Q: The target is a bacterial DUF1330 domain-containing protein, with this sequence: MATIDPSRESFSQLFVKTAPDKPVTMLNLLRFKEQAEYTPERQETPCTGREAYARYTANALKAVQAAGGIVLWQGRACHALVAPADEVWDDVLLVQYPNAAAFMDMVRSPGYQAFVHHRSAALADARLIAMQQ

The starting nanobody, numbered sequentially along its chain, is: EVQLLESGGGEVQPGGSLRLSCAASGFTLSSYWMSWYRQAPGKQREWVSTIDVKGITFYAESVKGRFTISRDNAKNTLYLQMSSLRAEDTAVYYCARDEGDEDSNFFELEFVWGQGTLVTVKP

This is the structural model for those sequences.
Amino acid sequence: MATIDPSRESFSQLFVKTAPDKPVTMLNLLRFKEQAEYTPERQETPCTGREAYARYTANALKAVQAAGGIVLWQGRACHALVAPADEVWDDVLLVQYPNAAAFMDMVRSPGYQAFVHHRSAALADARLIAMQQ
Amino acid sequence: EVQLLESGGGEVQPGGSLRLSCAASGFTLSSYWMSWYRQAPGKQREWVSTIDVKGITFYAESVKGRFTISRDNAKNTLYLQMSSLRAEDTAVYYCARDEGDEDSNFFELEFVWGQGTLVTVKP
Repeated sequence: MATIDPSRESFSQLFVKTAPDKPVTMLNLLRFKEQAEYTPERQETPCTGREAYARYTANALKAVQAAGGIVLWQGRACHALVAPADEVWDDVLLVQYPNAAAFMDMVRSPGYQAFVHHRSAALADARLIAMQQ
Repeated sequence: EVQLLESGGGEVQPGGSLRLSCAASGFTLSSYWMSWYRQAPGKQREWVSTIDVKGITFYAESVKGRFTISRDNAKNTLYLQMSSLRAEDTAVYYCARDEGDEDSNFFELEFVWGQGTLVTVKP
């Protein structure tokens, strides 16, 4: 089943399950829709899912940087060597934040909230996994 | 009718303390994620603290260890205890009710806002 966005419960568990004084690296697995699906009231110019995600990242990177975040790695998912047969990913992104509170601060910021609807329109499926060393 | 009414703001010296209150009416406060936000002149509104329906608390790094969010369910009131105040804490502080439930998308936020209360920390 496709999952795109964290629930409030899952987001609360981020703080329970991570050490608060250590960096948190977010692994993003992304699969784009063929065509972005905006709600009608948004009045966005039609585009592909990948193009909509680019609209999101063009602004979300500023919010990431303002929160002290760093993009550690990004690239295309060429082949899932070990996965269920129907599991396909387009891009992989690793972003590190100083701590989980910085990530929450970013998500709640007006700057992030202004553009997050592009992410929602872009994605057919996603994983967002918090990691610490 | 849903209403949030903040109070307790004022002027304070650096290092001082204040307790902000947010009286909620028209809903049960403990059924929602509740937050404090603040806005300094000329700046965007900034997240300060959140308490979830289970009472788990979250804090922005800039206030952690100095501010404490709490609620009194009998009074239907949210609090922000602020201590070790600094000049950069000067802002209008807003109480906010999160419109989502436990299963709702956390990335897309909608809030009911209070009117705000001014906190001024003198230089």

All structures and effects on binding described here are computed predictions, not laboratory measurements.

What does Phe106Leu in the binder's CDR3 do?

A: It ranks worse than the start. Phe106 rests against the target's Pro6, Arg8, Phe11, Val107 and Arg108, and shares a backbone hydrogen bond with Pro6. The leucine mutant cannot be placed reliably, so the smaller side chain may not fill the space the ring occupies.

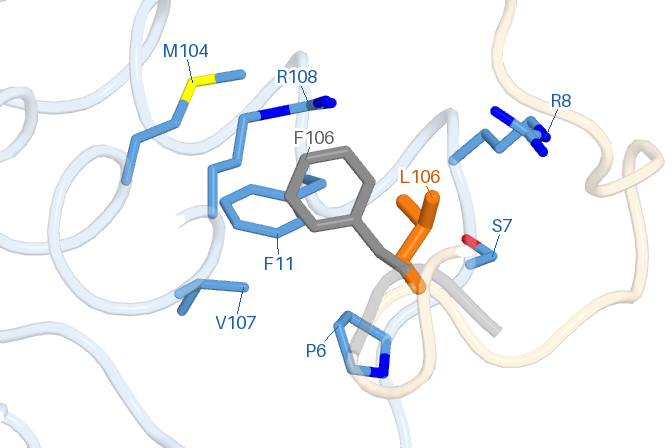
Phe106Leu near target Pro6, Arg8 and Phe11, with the old side chain gray, the new one orange and target residues blue. Throughout, dashed lines are the polar contacts of just the one model drawn; only those that persist from model to model count as bonds in the text.

Q: What about Trp33Val in CDR1?

A: That swap is predicted to be harmful. Trp33 lies against the target's Arg8 and Ser12, and with valine no dependable binding arrangement emerges. A short, branched side chain probably cannot cover the same stretch of helix.

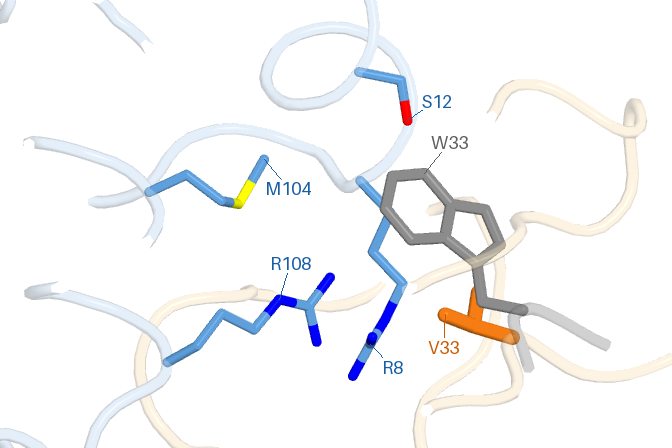
Trp33Val beside target Arg8 and Ser12.

Q: And Trp33Glu?

A: It also underperforms the start in silico. Glutamate could in principle pair with the target's Arg8, but the mutant's placement is uncertain. Opposite charge appears to be no substitute for tryptophan's broad surface.

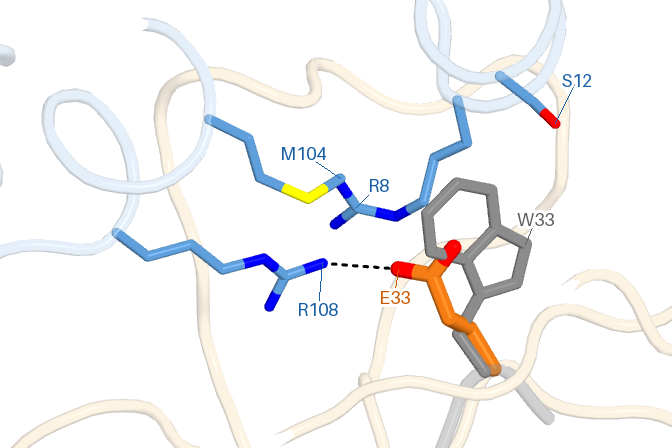
Trp33Glu beside target Arg8 and Ser12.

Q: How does Asp98Tyr in CDR3 fare?

A: It ranks far worse. Asp98 forms salt bridges with the target's Arg8 and Arg108, whereas the mutant yields no trustworthy complex. Tyrosine removes the negative charge and adds bulk near those arginines, and either change could be responsible.

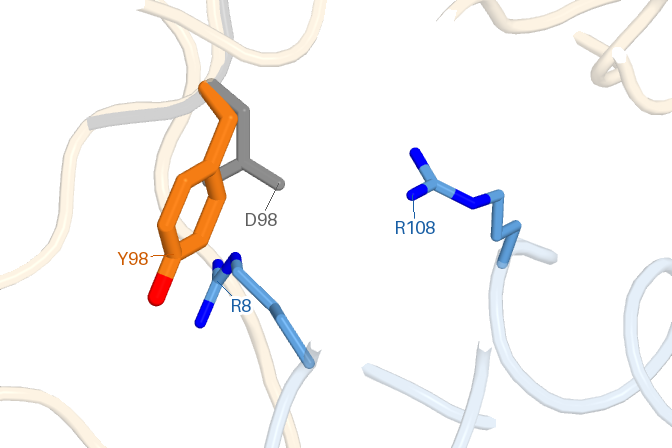
Asp98Tyr laid onto the earlier design's pose, with target Arg8 and Arg108.

Q: What happens with Thr50His in CDR2?

A: The modelled interface deteriorates sharply. Thr50 sits against the target's Met104. Histidine's contacts cannot be read with confidence, but its larger polar ring may crowd a spot that suits a compact residue.

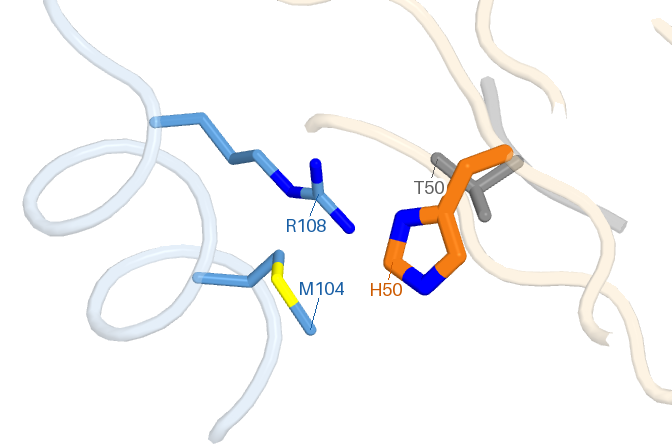
Thr50His near target Met104 and Arg108.

Q: And Ser35Arg in CDR1?

A: It is computed to be strongly unfavorable. Ser35 only grazes the target's Arg108, and the mutant has no well-defined position on the target. A long, positive side chain here could both crowd and repel that arginine.

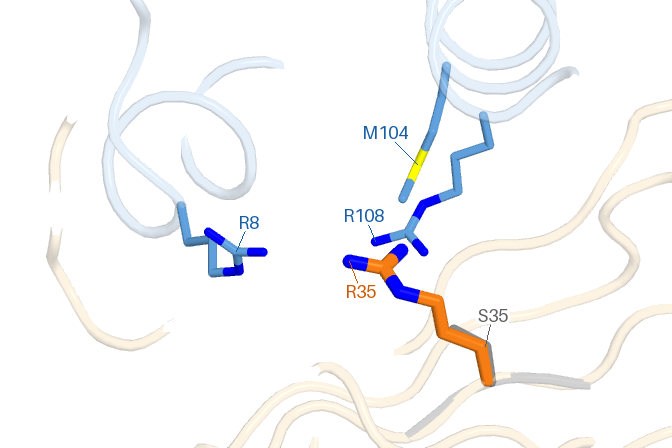
Ser35Arg laid onto the earlier design's pose, with target Arg8, Met104 and Arg108.

Q: What does Phe107Asp in CDR3 do?

A: It ranks far worse than the start. Phe107 nestles among the target's Pro6, Phe103, Val107, Val116, Arg119 and Leu128, while its backbone hydrogen-bonds to Gln113. No convincing complex appears with aspartate, plausibly because burying a charge in these largely hydrophobic surroundings is costly.

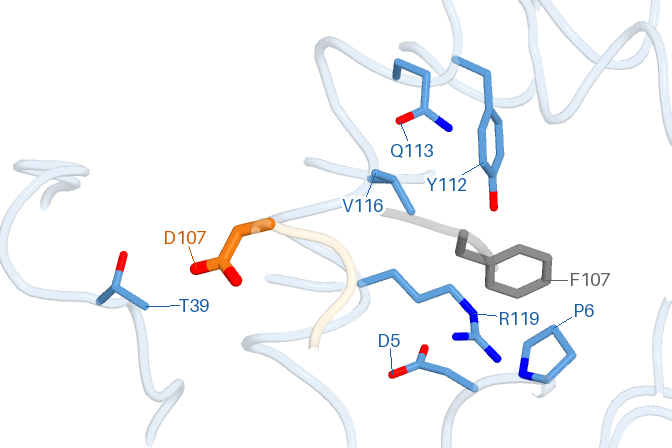
Phe107Asp laid onto the earlier design's pose, with target Pro6, Gln113, Val116 and Arg119.

Q: How about Ser35Gln in CDR1?

A: This mutant ranks better and becomes the best design so far, so Gln35 is carried forward. Where serine hardly reaches the target's Arg108, glutamine forms a hydrogen bond with it. Extra length without positive charge seems to be what helps, given the arginine result.

The neighbors adjust too. The binder's Asp98 loses its salt bridge to Arg108 but gains packing against target Arg8, and the binder's Phe107 loses touch with target Phe103 and Leu128.

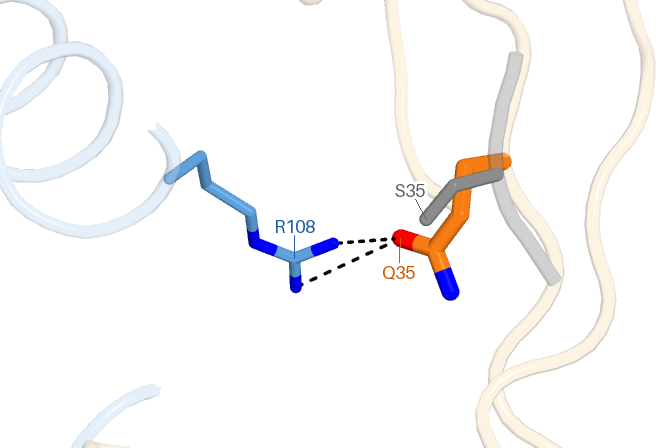
Ser35Gln beside target Arg108.

Q: With Gln35 in place, what does Phe58Gly in CDR2 do?

A: It is predicted to be very harmful. Phe58 covers the target's Ser12, Phe15 and Met104, spanning two helical segments. Glycine has no side chain to make that link, which may be why the mutant finds no reliable fit.

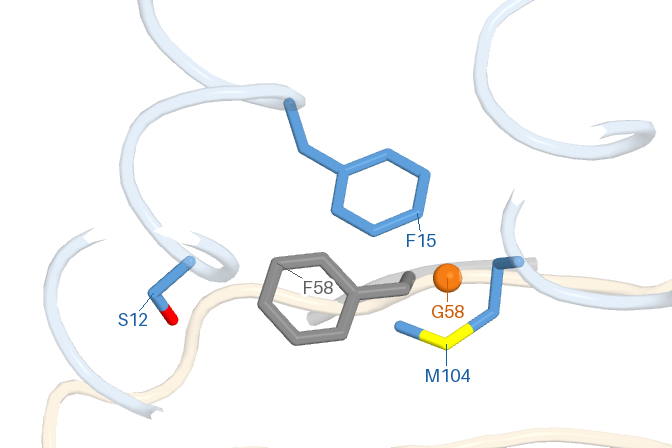
Phe58Gly near target Ser12, Phe15 and Met104.

Q: And Phe106Asp in CDR3?

A: It ranks far below the best design so far. Aspartate still touches the target's Arg8 and Phe11, and even forms a salt bridge with Arg8. However, the ring's packing against target Pro6, Val107 and Arg108 disappears, along with the backbone hydrogen bond to Pro6.

The binder's Glu102 also loses its backbone bonds to target Arg8 and Glu9. Despite new contacts from the binder's Asn105 and Phe107, the added salt bridge apparently cannot repay the lost packing and backbone pairing.

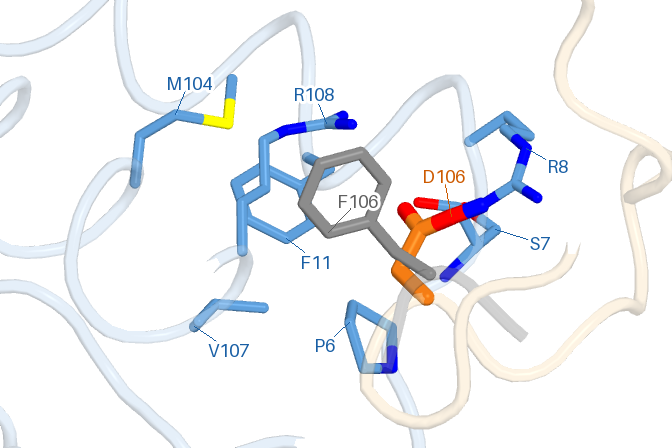
Phe106Asp among target Pro6, Arg8, Phe11, Val107 and Arg108.

Q: What about Phe107Gly next door?

A: The modelled interface deteriorates badly. In the best design so far, Phe107 contacts the target's Pro6, Val107, Val116 and Arg119. With glycine, the binder's position becomes doubtful. The swap likely leaves this patch unfilled and may loosen the loop as well.

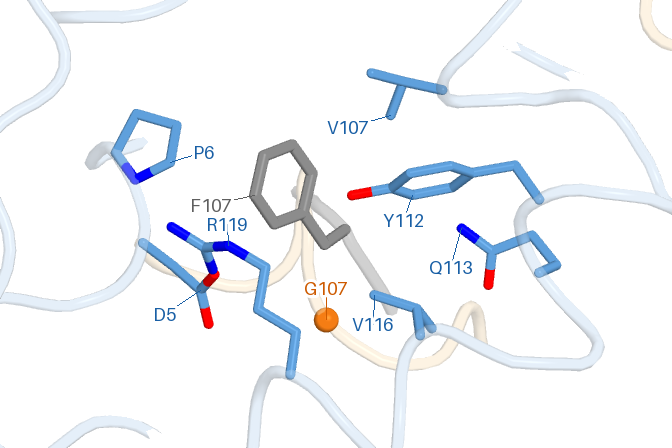
Phe107Gly near target Pro6, Val107, Val116 and Arg119.

Q: How does Trp33Gly in CDR1 compare?

A: It underperforms in silico by a wide margin. Tryptophan's packing against the target's Arg8 and Ser12 is gone, and glycine makes no consistent contact. The binder's Ser104 trades a hydrogen bond to Arg8 for packing, while its Phe106 and Phe107 gain some contact. Together with valine and glutamate, this suggests that position 33 needs the large ring.

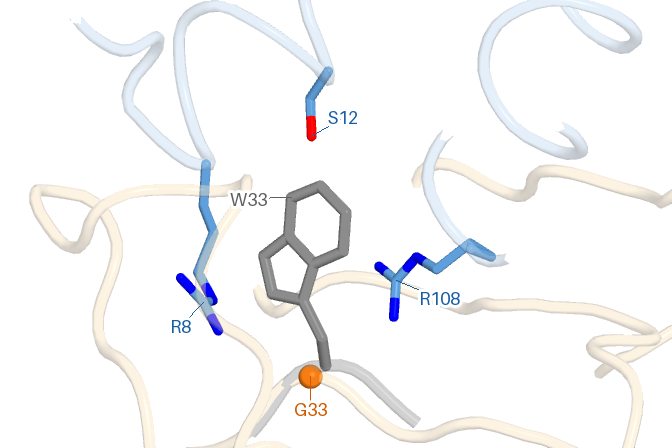
Trp33Gly near target Arg8, Ser12 and Arg108.

Q: What happens with Phe107Ile in CDR3?

A: It is computed to be highly unfavorable. Isoleucine keeps the contacts with target Pro6, Val107 and Val116 and the backbone bond to Gln113, gaining Asp5 but losing Arg119. Elsewhere, the binder's Phe106 gains target Met104, and its Asp98 stops packing against target Arg8. These modest shifts do not explain so large a drop, though aromatic shape may matter beyond hydrophobicity.

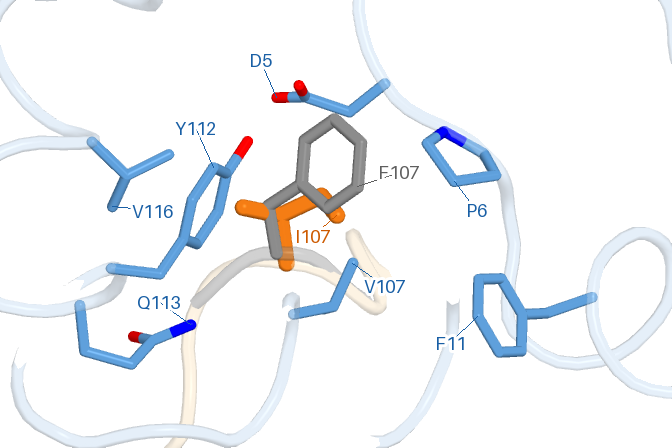
Phe107Ile among target Asp5, Pro6, Val107, Gln113 and Val116.

Q: And Leu109Thr in CDR3?

A: The modelled interface improves, and Thr109 joins Gln35 in the best design so far. Leucine leans on the target's Arg108 and Gln113. Threonine keeps both contacts and adds a hydrogen bond to Gln113, so its hydroxyl probably suits these polar neighbors better.

Around target Arg108, the binder's Asp98 regains its salt bridge and Phe106 adds a backbone hydrogen bond, while Gln35 loses its own bond. Phe106 also reaches target Met104. The benefit may come from this whole rearrangement.

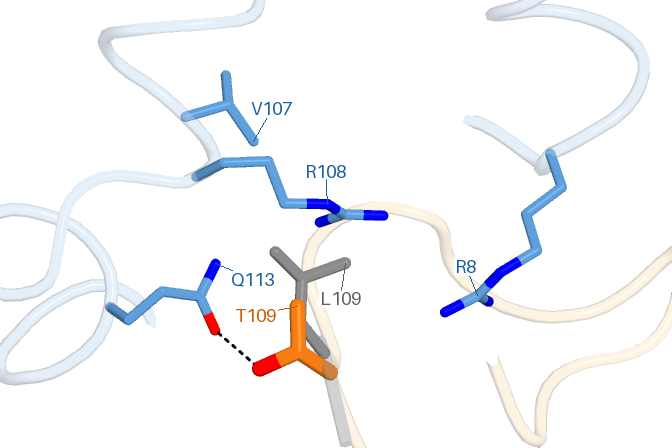
Leu109Thr beside target Arg108 and Gln113.

Q: What does Asp103Arg in CDR3 do to that design?

A: It is predicted to be harmless, ranking about the same, and is not kept. Asp103 lies near the target's Glu9, another negative charge. Arginine removes that pairing but merely brushes target Ser7, suggesting that the repulsion costs little here.

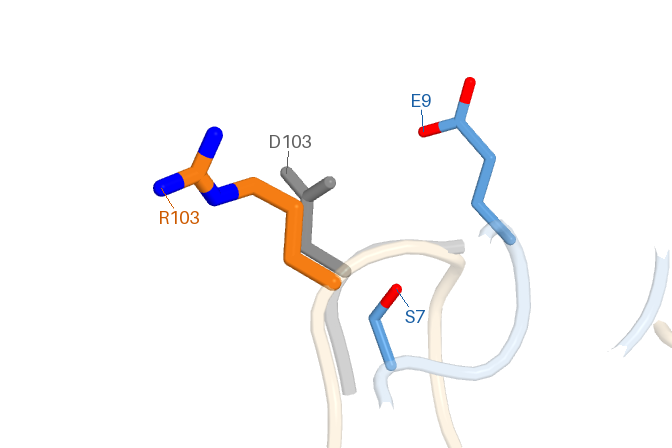
Asp103Arg near target Ser7 and Glu9.

Q: How about Glu102Asp in CDR3?

A: The ranking is essentially unchanged, so Glu102 stays. Both residues form backbone hydrogen bonds with the target's Arg8 and Glu9, and both rest against Glu9 despite the like charge. Shortening the side chain presumably matters little because those bonds use the main chain.

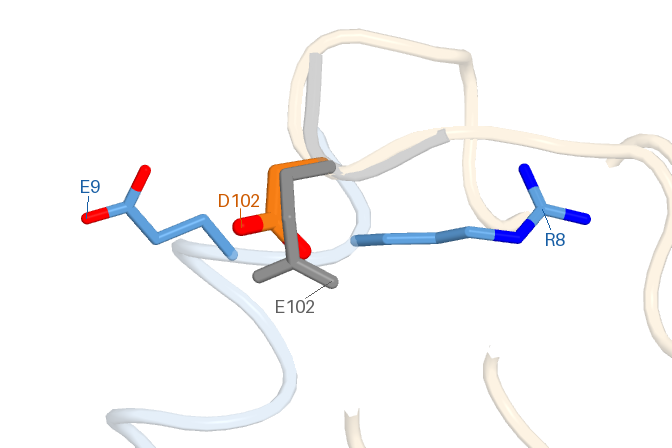
Glu102Asp beside target Arg8 and Glu9.

Q: Which design comes out best overall?

A: The one carrying Ser35Gln and Leu109Thr. It ranks far better than the start, and its interface is predicted with moderate confidence. Its sequence is: EVQLLESGGGEVQPGGSLRLSCAASGFTLSSYWMQWYRQAPGKQREWVSTIDVKGITFYAESVKGRFTISRDNAKNTLYLQMSSLRAEDTAVYYCARDEGDEDSNFFETEFVWGQGTLVTVKP

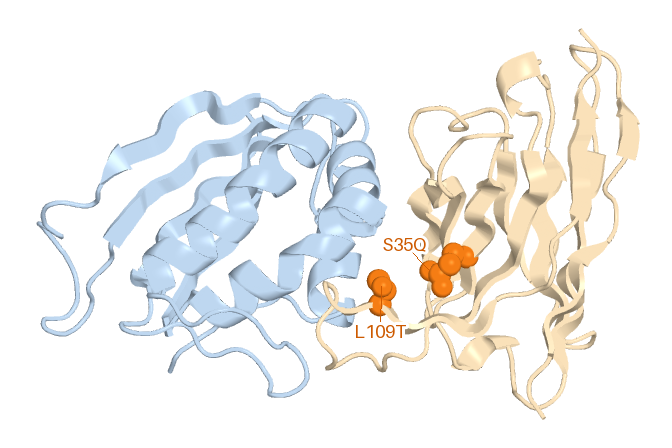
The whole final complex, with the target pale blue, the binder pale orange and the Ser35Gln and Leu109Thr side chains as orange spheres.

Q: What does this target want from a binder?

A: The predictions favor aromatic side chains at the core of the interface. The binder's Trp33 covers target Arg8 and Ser12, and its Phe58 covers Ser12, Phe15 and Met104. In CDR3, Phe106 and Phe107 fill the surface around target Pro6, Phe11, Val107 and Val116.

Around them, the favored binder has a negative Asp98 pairing with target Arg8 and Arg108, a compact Thr50, a neutral polar Gln35, and a small Thr109 that hydrogen-bonds to target Gln113. Binder positions 102 and 103 tolerate the swaps tried.

The predictions argue against replacing the rings with smaller or charged residues, adding bulk at binder position 50, trading Asp98 for a large neutral residue, or placing a positive charge at position 35, beside the target's Arg108.